Scientist: What is the target?

Colleague: An Hpt domain-containing protein from Erythrobacteraceae. Its site is mostly helical, with hydrophobic patches and several arginines. Every structure and binding outcome here is computed, not measured.

Scientist: The target sequence is MKARMTYANSDFELTLTAAAGDDPSLMAELRAGFMQSLTGQVELLRRSRCDANWRITAERLRGLGASFHAGELITLAQEAIDDAPGDPTVLVKLGTLTSRFSVTN

The starting binder, a 72-residue minibinder, is SEIEEEIEELEYDIELLEELAEDLEEQKKHFGKFAKRLNVLYPKDLYEDIKKEVKKLLKEEKKKLKEAKKKK

Computed backbone of the complex, before any changes:
Amino acid sequence: MKARMTYANSDFELTLTAAAGDDPSLMAELRAGFMQSLTGQVELLRRSRCDANWRITAERLRGLGASFHAGELITLAQEAIDDAPGDPTVLVKLGTLTSRFSVTN
Amino acid sequence: SEIEEEIEELEYDIELLEELAEDLEEQKKHFGKFAKRLNVLYPKDLYEDIKKEVKKLLKEEKKKLKEAKKKK
Repeated sequence: MKARMTYANSDFELTLTAAAGDDPSLMAELRAGFMQSLTGQVELLRRSRCDANWRITAERLRGLGASFHAGELITLAQEAIDDAPGDPTVLVKLGTLTSRFSVTN
Repeated sequence: SEIEEEIEELEYDIELLEELAEDLEEQKKHFGKFAKRLNVLYPKDLYEDIKKEVKKLLKEEKKKLKEAKKKK
């Protein structure tokens, strides 16, 4: 019988552990850095007015997600890349995701 | 005027791209101690491609701004 993942972001947590090991101080530093990056990049995306700035900022968010194996972030960033620039729906989803990372981490 | 509006839009877009470029450098510096472990887990080439494209866009937008200011 295979155990099922019951929480989002389990690959994210494994990535943090691989990078920081068993050091709680390094783990906290890495989490804070990820949250600072995520929050800043979502804000830059929200401020994008032209297609070029929107696309490059969304591709960067995808890179952040890929770096930390944050699967839901990768999915939402790809949605922003593939859909119309300035899509308010994807911005709301990204804001919600950011809040969820704040609460669970 | 239309040219003044174009200049304002270009300045806004350039400022945002400059903030993105600074944030890329700070992210790289911030995660430097973890770089080997994170680099093994994701393709660093994507990060460098984004940096090159931002630099290219900044050059293009600044050229447009210089040309727009000459028309004012």

Take Leu20→Ile in the binder's first helix and Glu53→Lys in its second. The old residues touch target Thr57 and Ile56, respectively. What is the consequence for binding?

Colleague: Enhanced binding is predicted. Ile20 packs against target Leu44, while Lys53 keeps the Ile56 contact and forms a salt bridge with target Glu59. Hydrophobic fit and charge pairing may both help. This variant becomes the parent, the design that further substitutions build on.

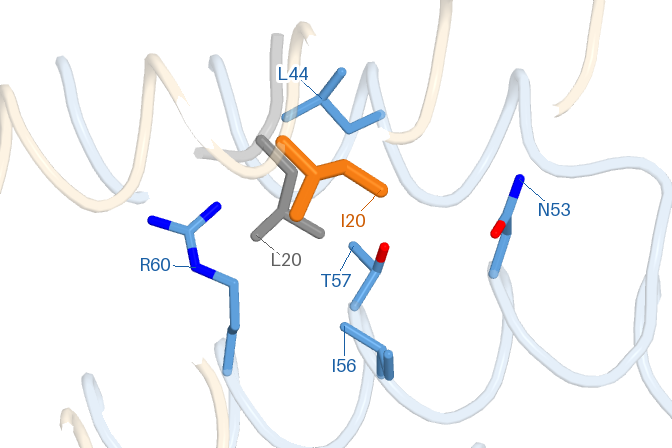
Leu20→Ile near target Leu44 and Thr57, with the old side chain gray, the new one orange and target residues blue. Throughout, dashed lines are the polar contacts of just the one model drawn; the text follows the consensus of the predictions, so the two can differ.

Scientist: Next come Glu19→Arg, Leu24→Val and Leu46→Ile. Glu19 pairs with target Arg47, Leu24 touches Arg60, and Leu46 touches Gly63. Does this variant hold on more tightly?

Colleague: Seemingly not; its predicted grip loosens. Val24 still reaches target Arg60, but Ile46 has no steady partner. Arg19 puts a positive charge beside target Arg47, probably turning attraction into repulsion. The parent stays.

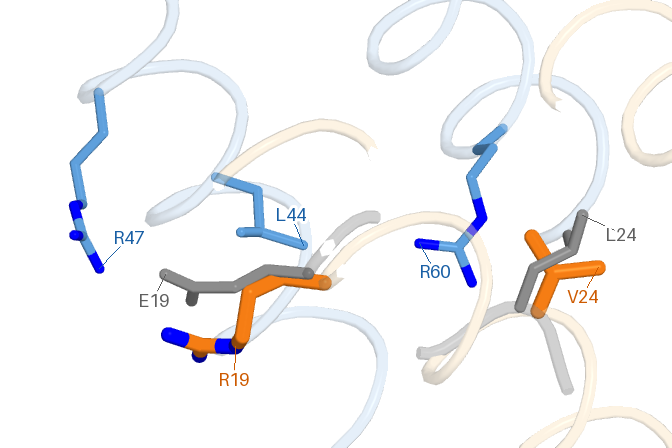
Glu19→Arg and Leu24→Val with target Arg47 and Arg60.

Scientist: Binder Phe31 rests on target Gly33 and Phe68, and loop residue Pro43 grazes target Ser67. With Phe31→Val and Pro43→Leu, would this be a poorer binder?

Colleague: Yes, a far poorer one in the predictions, which cannot place it reliably. Valine may be too short for that patch, or losing proline may loosen the loop.

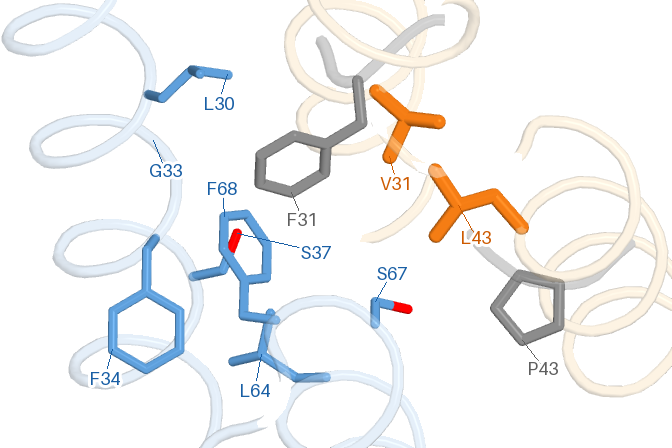
Phe31→Val and Pro43→Leu with target Gly33, Ser67 and Phe68.

Scientist: Tyr12 hydrogen-bonds to the backbone of target Arg47 and leans on Arg49, while Glu19 has its salt bridge. How would Tyr12→Phe with Glu19→Gln affect complex formation?

Colleague: It is predicted to be strongly disfavoured. Phe12 touches both arginines but lacks the hydroxyl for that bond, and Gln19 offers Arg47 only a neutral hydrogen bond. Either loss could matter.

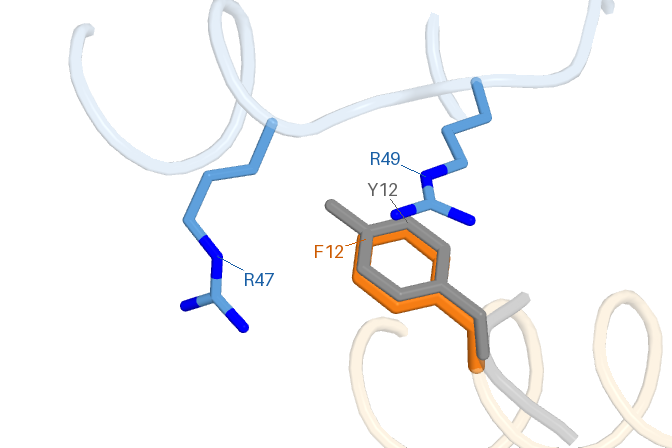
Tyr12→Phe with target Arg47 and Arg49.

Scientist: Asp13 meets target Cys50 and Asn53, Phe34 covers Leu26, Glu29 and Leu30, and Leu38 touches Ala19. Do Asp13→Gln, Phe34→Val and Leu38→Phe make the association less stable?

Colleague: Yes, much less stable in the model. Gln13 keeps both partners, but Val34 retains only target Leu30, Phe38 shifts to Leu26, and binder Leu41 loses target Ser67. Disrupted hydrophobic packing is a plausible cause.

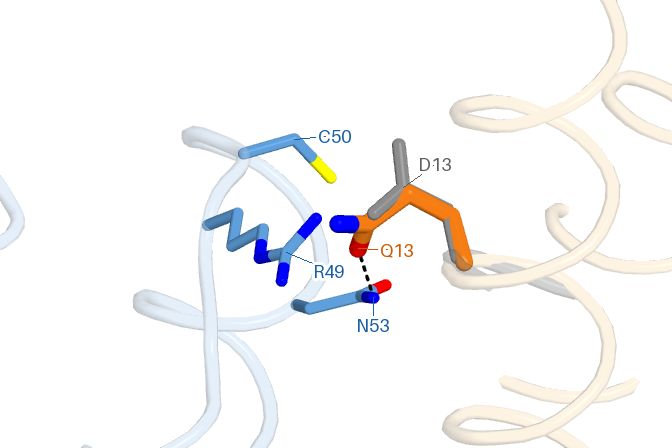
Asp13→Gln with target Cys50 and Asn53.

Scientist: Consider Glu26→Arg with Phe31→Leu. Glu26 has no regular partner, and Phe31 lies on target Gly33 and Phe68. What happens to binding?

Colleague: It is predicted to improve, making this the new parent. Leu31 keeps both contacts, and Arg26 finds no steady one. Leucine may fit more comfortably, but the contacts don't explain the gain.

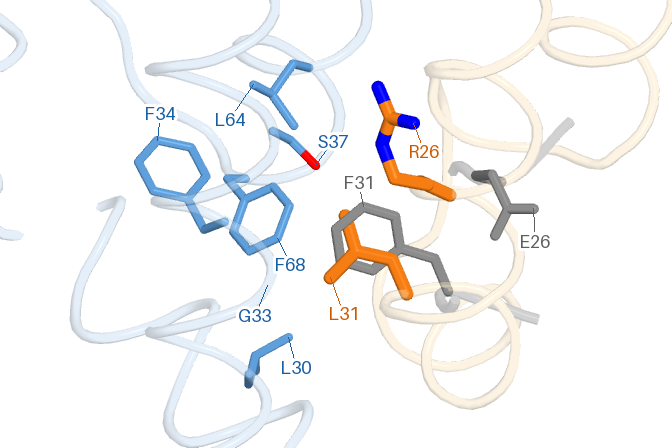
Phe31→Leu and Glu26→Arg, with target Gly33 and Phe68.

Scientist: Leu16 packs against target Arg47 and Ser48, Leu17 brushes Asn53 and Ile56, and Leu38 meets Ala19 and Phe68. Do Leu16→Ala, Leu17→Val and Leu38→Phe tighten the hold?

Colleague: Seemingly not; the modelled grip loosens sharply, with no dependable placement. Alanine may leave a gap, or phenylalanine may crowd its neighbours. Both variants carrying Phe38 fare badly, though neither isolates it.

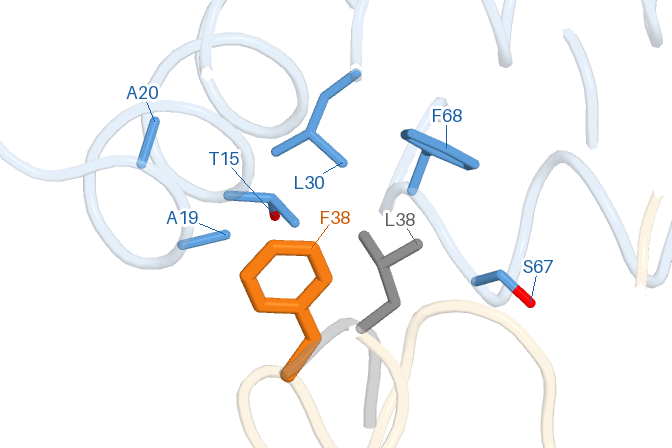
Leu38→Phe with target Ala19 and Phe68.

Scientist: Suppose Tyr12→His and Leu16→Val were present, where the parent contacts target Arg47, Ser48 and Arg49. A poorer binder?

Colleague: No, it is expected to be about as good. His12 preserves the bond to target Arg47's backbone and adds one to Arg49, while Val16 touches Arg47 and Asn53. Both apparently do the old jobs, and the parent stays.

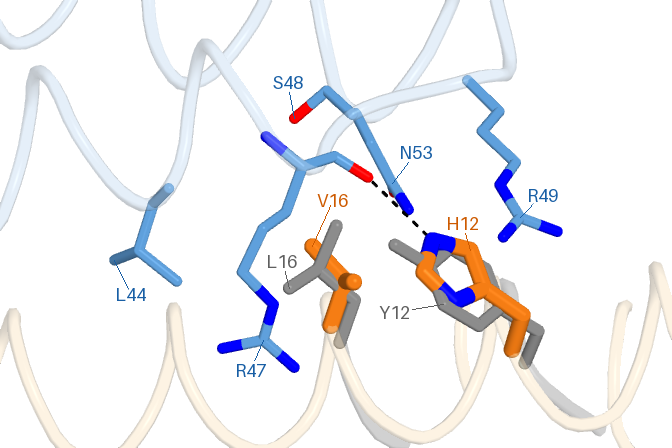
Leu16→Val and Tyr12→His with target Arg47, Arg49 and Asn53.

Scientist: Leu24 lies against target Arg60, Gln27 hydrogen-bonds to Gln41 and Arg60, and Leu57 touches Ala52 and Ile56. What do Leu24→Gln, Gln27→Glu and Leu57→Ala do to complex formation?

Colleague: It is predicted to be favoured. Glu27 forms a salt bridge with target Arg60 and hydrogen bonds with Ser37 and Gln41. Gln24 stays against Arg60, and Ala57 only skims its partners. The added charge pairing is a likely contributor, and all three carry forward into the new parent.

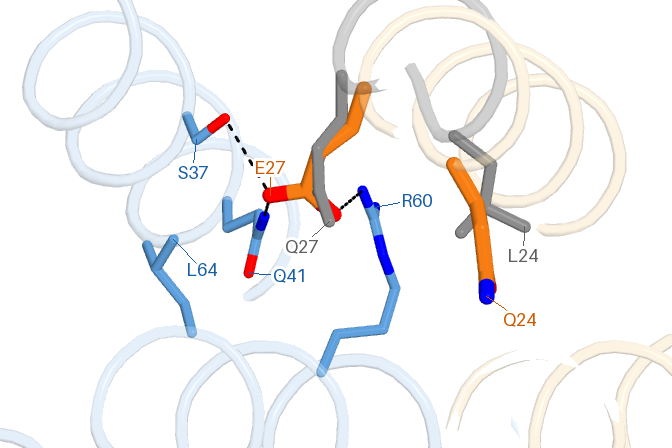
Gln27→Glu and Leu24→Gln with target Ser37, Gln41 and Arg60.

Scientist: Now Tyr12→His with Ile50→Met. Tyr12 contacts target Arg47 and Arg49, and Ile50 sits against Glu59 and Arg60. Is the association less stable?

Colleague: Yes, it is computed to be. His12 keeps the backbone bond, while Met50 trades target Arg60 for Ile56. Since histidine is tolerated alongside Val16, methionine is the likelier cause.

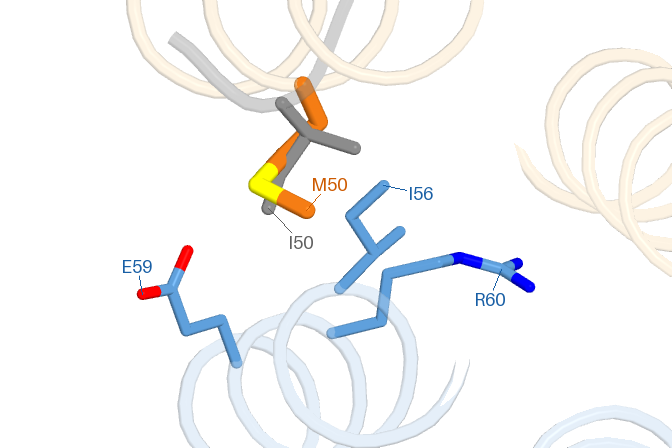
Ile50→Met with target Ile56, Glu59 and Arg60.

Scientist: What about Tyr12→His and Leu16→Val, by target Arg47, plus Leu17→Gly, where leucine only brushes target Asn53 and Ile56?

Colleague: Predicted binding is unaltered. His12 again bonds to target Arg47 and Arg49, Val16 meets Arg47 and Asn53, and Gly17 grazes Asn53. The Leu17 side chain seems to contribute little.

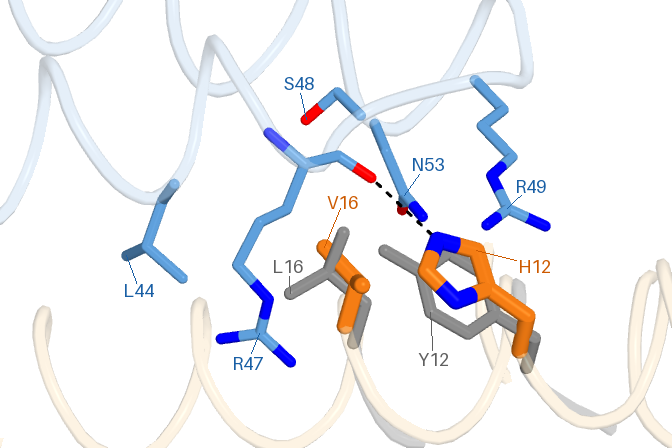
Leu16→Val and Tyr12→His with target Arg47, Ser48 and Arg49.

Scientist: In the second helix, Glu48 has no steady partner and Val54 touches target Ile56. Do Glu48→Lys and Val54→Ile give a tighter hold?

Colleague: Seemingly not; the predicted grip stays similar. Lys48 finds no lasting partner either, and Ile54 meets the same Ile56, so the extra carbon apparently adds little.

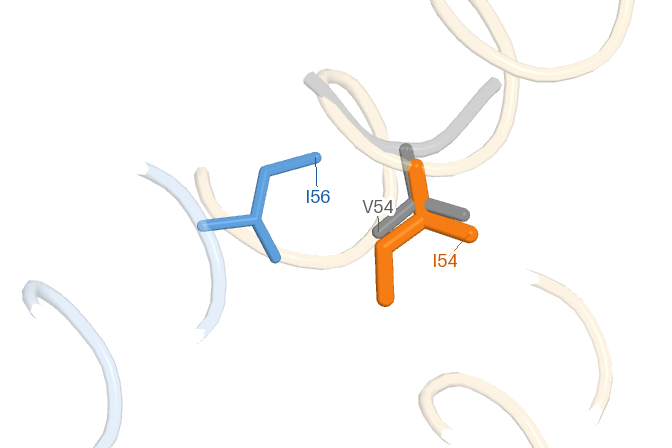
Val54→Ile with target Ile56.

Scientist: Asp23 touches target Leu44 and forms a salt bridge with Arg60, while Leu31 covers Gly33 and Phe68. Would Asp23→Lys with Leu31→Val make a poorer binder?

Colleague: Yes, far poorer by prediction. Lys23 keeps target Leu44 but loses Arg60, and Val31 makes no steady contact. Charge reversal and a shorter side chain could both hurt.

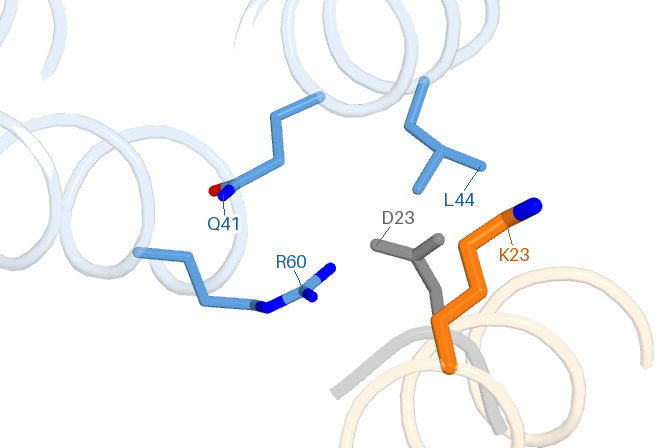
Asp23→Lys with target Leu44 and Arg60.

Scientist: Take Leu31→Phe, Phe34→Trp and Arg37→Glu. Leu31 covers target Gly33 and Phe68, Phe34 spans Leu26, Glu29 and Leu30, and Arg37 bonds to Ala19's backbone. What of complex formation?

Colleague: It is predicted to be unaffected. Both rings keep those contacts, while Glu37 loses hold of the target. There seems to be room for bulk, and the Arg37 bond may be dispensable, unless effects cancel.

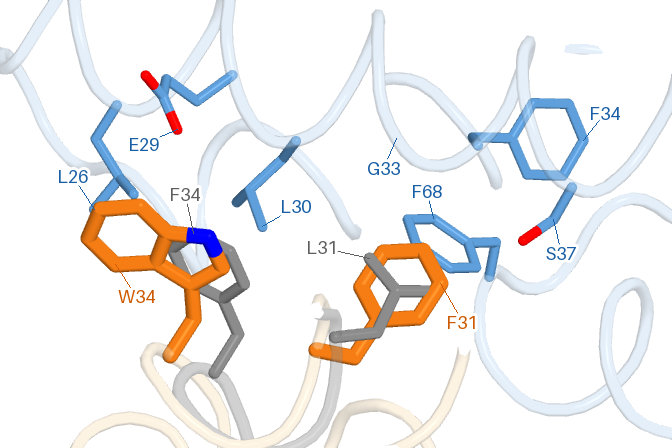
Leu31→Phe and Phe34→Trp with target Leu26, Leu30, Gly33 and Phe68.

Scientist: Asp13 meets target Cys50 and Asn53, and Leu46 touches Gly63. Do Asp13→Gln and Leu46→Arg destabilise the association?

Colleague: No, modelled stability is about the same. Gln13 adds hydrogen bonds to the target backbone at Arg47, Arg49 and Cys50, and Arg46 still touches Gly63. Binder Tyr12 loses its backbone bond, however, so the new bonds may merely compensate.

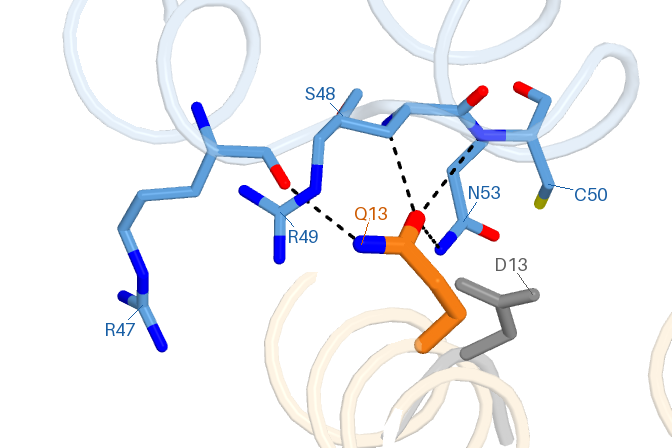
Asp13→Gln with target Arg47, Arg49, Cys50 and Asn53.

Scientist: And Leu31→Ile with Leu46→Lys? The first leucine covers target Gly33 and Phe68, and the second touches Gly63.

Colleague: Binding is expected to be unchanged. Ile31 keeps both partners, suggesting it is large enough. Lys46 loses Gly63, apparently a minor contact.

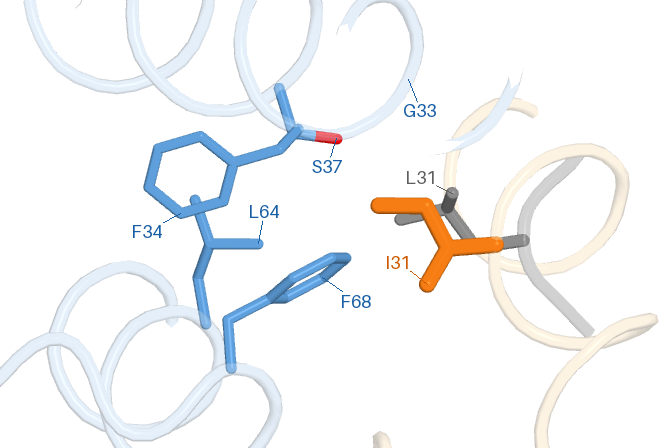
Leu31→Ile with target Gly33 and Phe68.

Scientist: Which design is best overall?

Colleague: The standing parent, predicted to bind far better than the start, with a confidently modelled interface. It carries Leu20→Ile, Leu24→Gln, Glu26→Arg, Gln27→Glu, Phe31→Leu, Glu53→Lys and Leu57→Ala.

Its sequence is SEIEEEIEELEYDIELLEEIAEDQEREKKHLGKFAKRLNVLYPKDLYEDIKKKVKKALKEEKKKLKEAKKKK

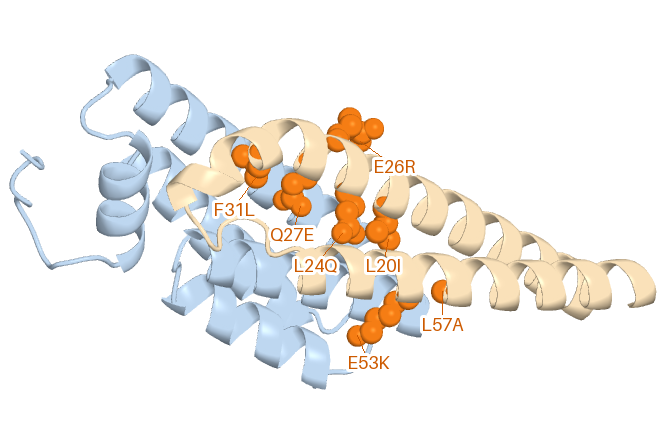
The final complex, with the target pale blue, the binder pale orange and side chains that differ from the start as orange spheres.

Scientist: So what does this target want from a binder?

Colleague: The predictions favour acidic residues at binder position 19, facing target Arg47, and at 23 and 27, facing Arg60, plus lysine at 53 beside target Glu59. Position 12 suits a hydrogen-bond donor such as tyrosine or histidine.

They also favour hydrophobic packing: leucine or valine at binder position 16, isoleucine at 20 and 50, leucine, isoleucine or phenylalanine at 31, a large aromatic at 34, and leucine at 38. Positions 17, 46 and 48 look permissive.

They argue against positive charge at 19 or 23, valine at 31 or 34, phenylalanine at 12 or 38, and methionine at 50. Each of those appears only alongside other substitutions, so its individual effect remains an inference.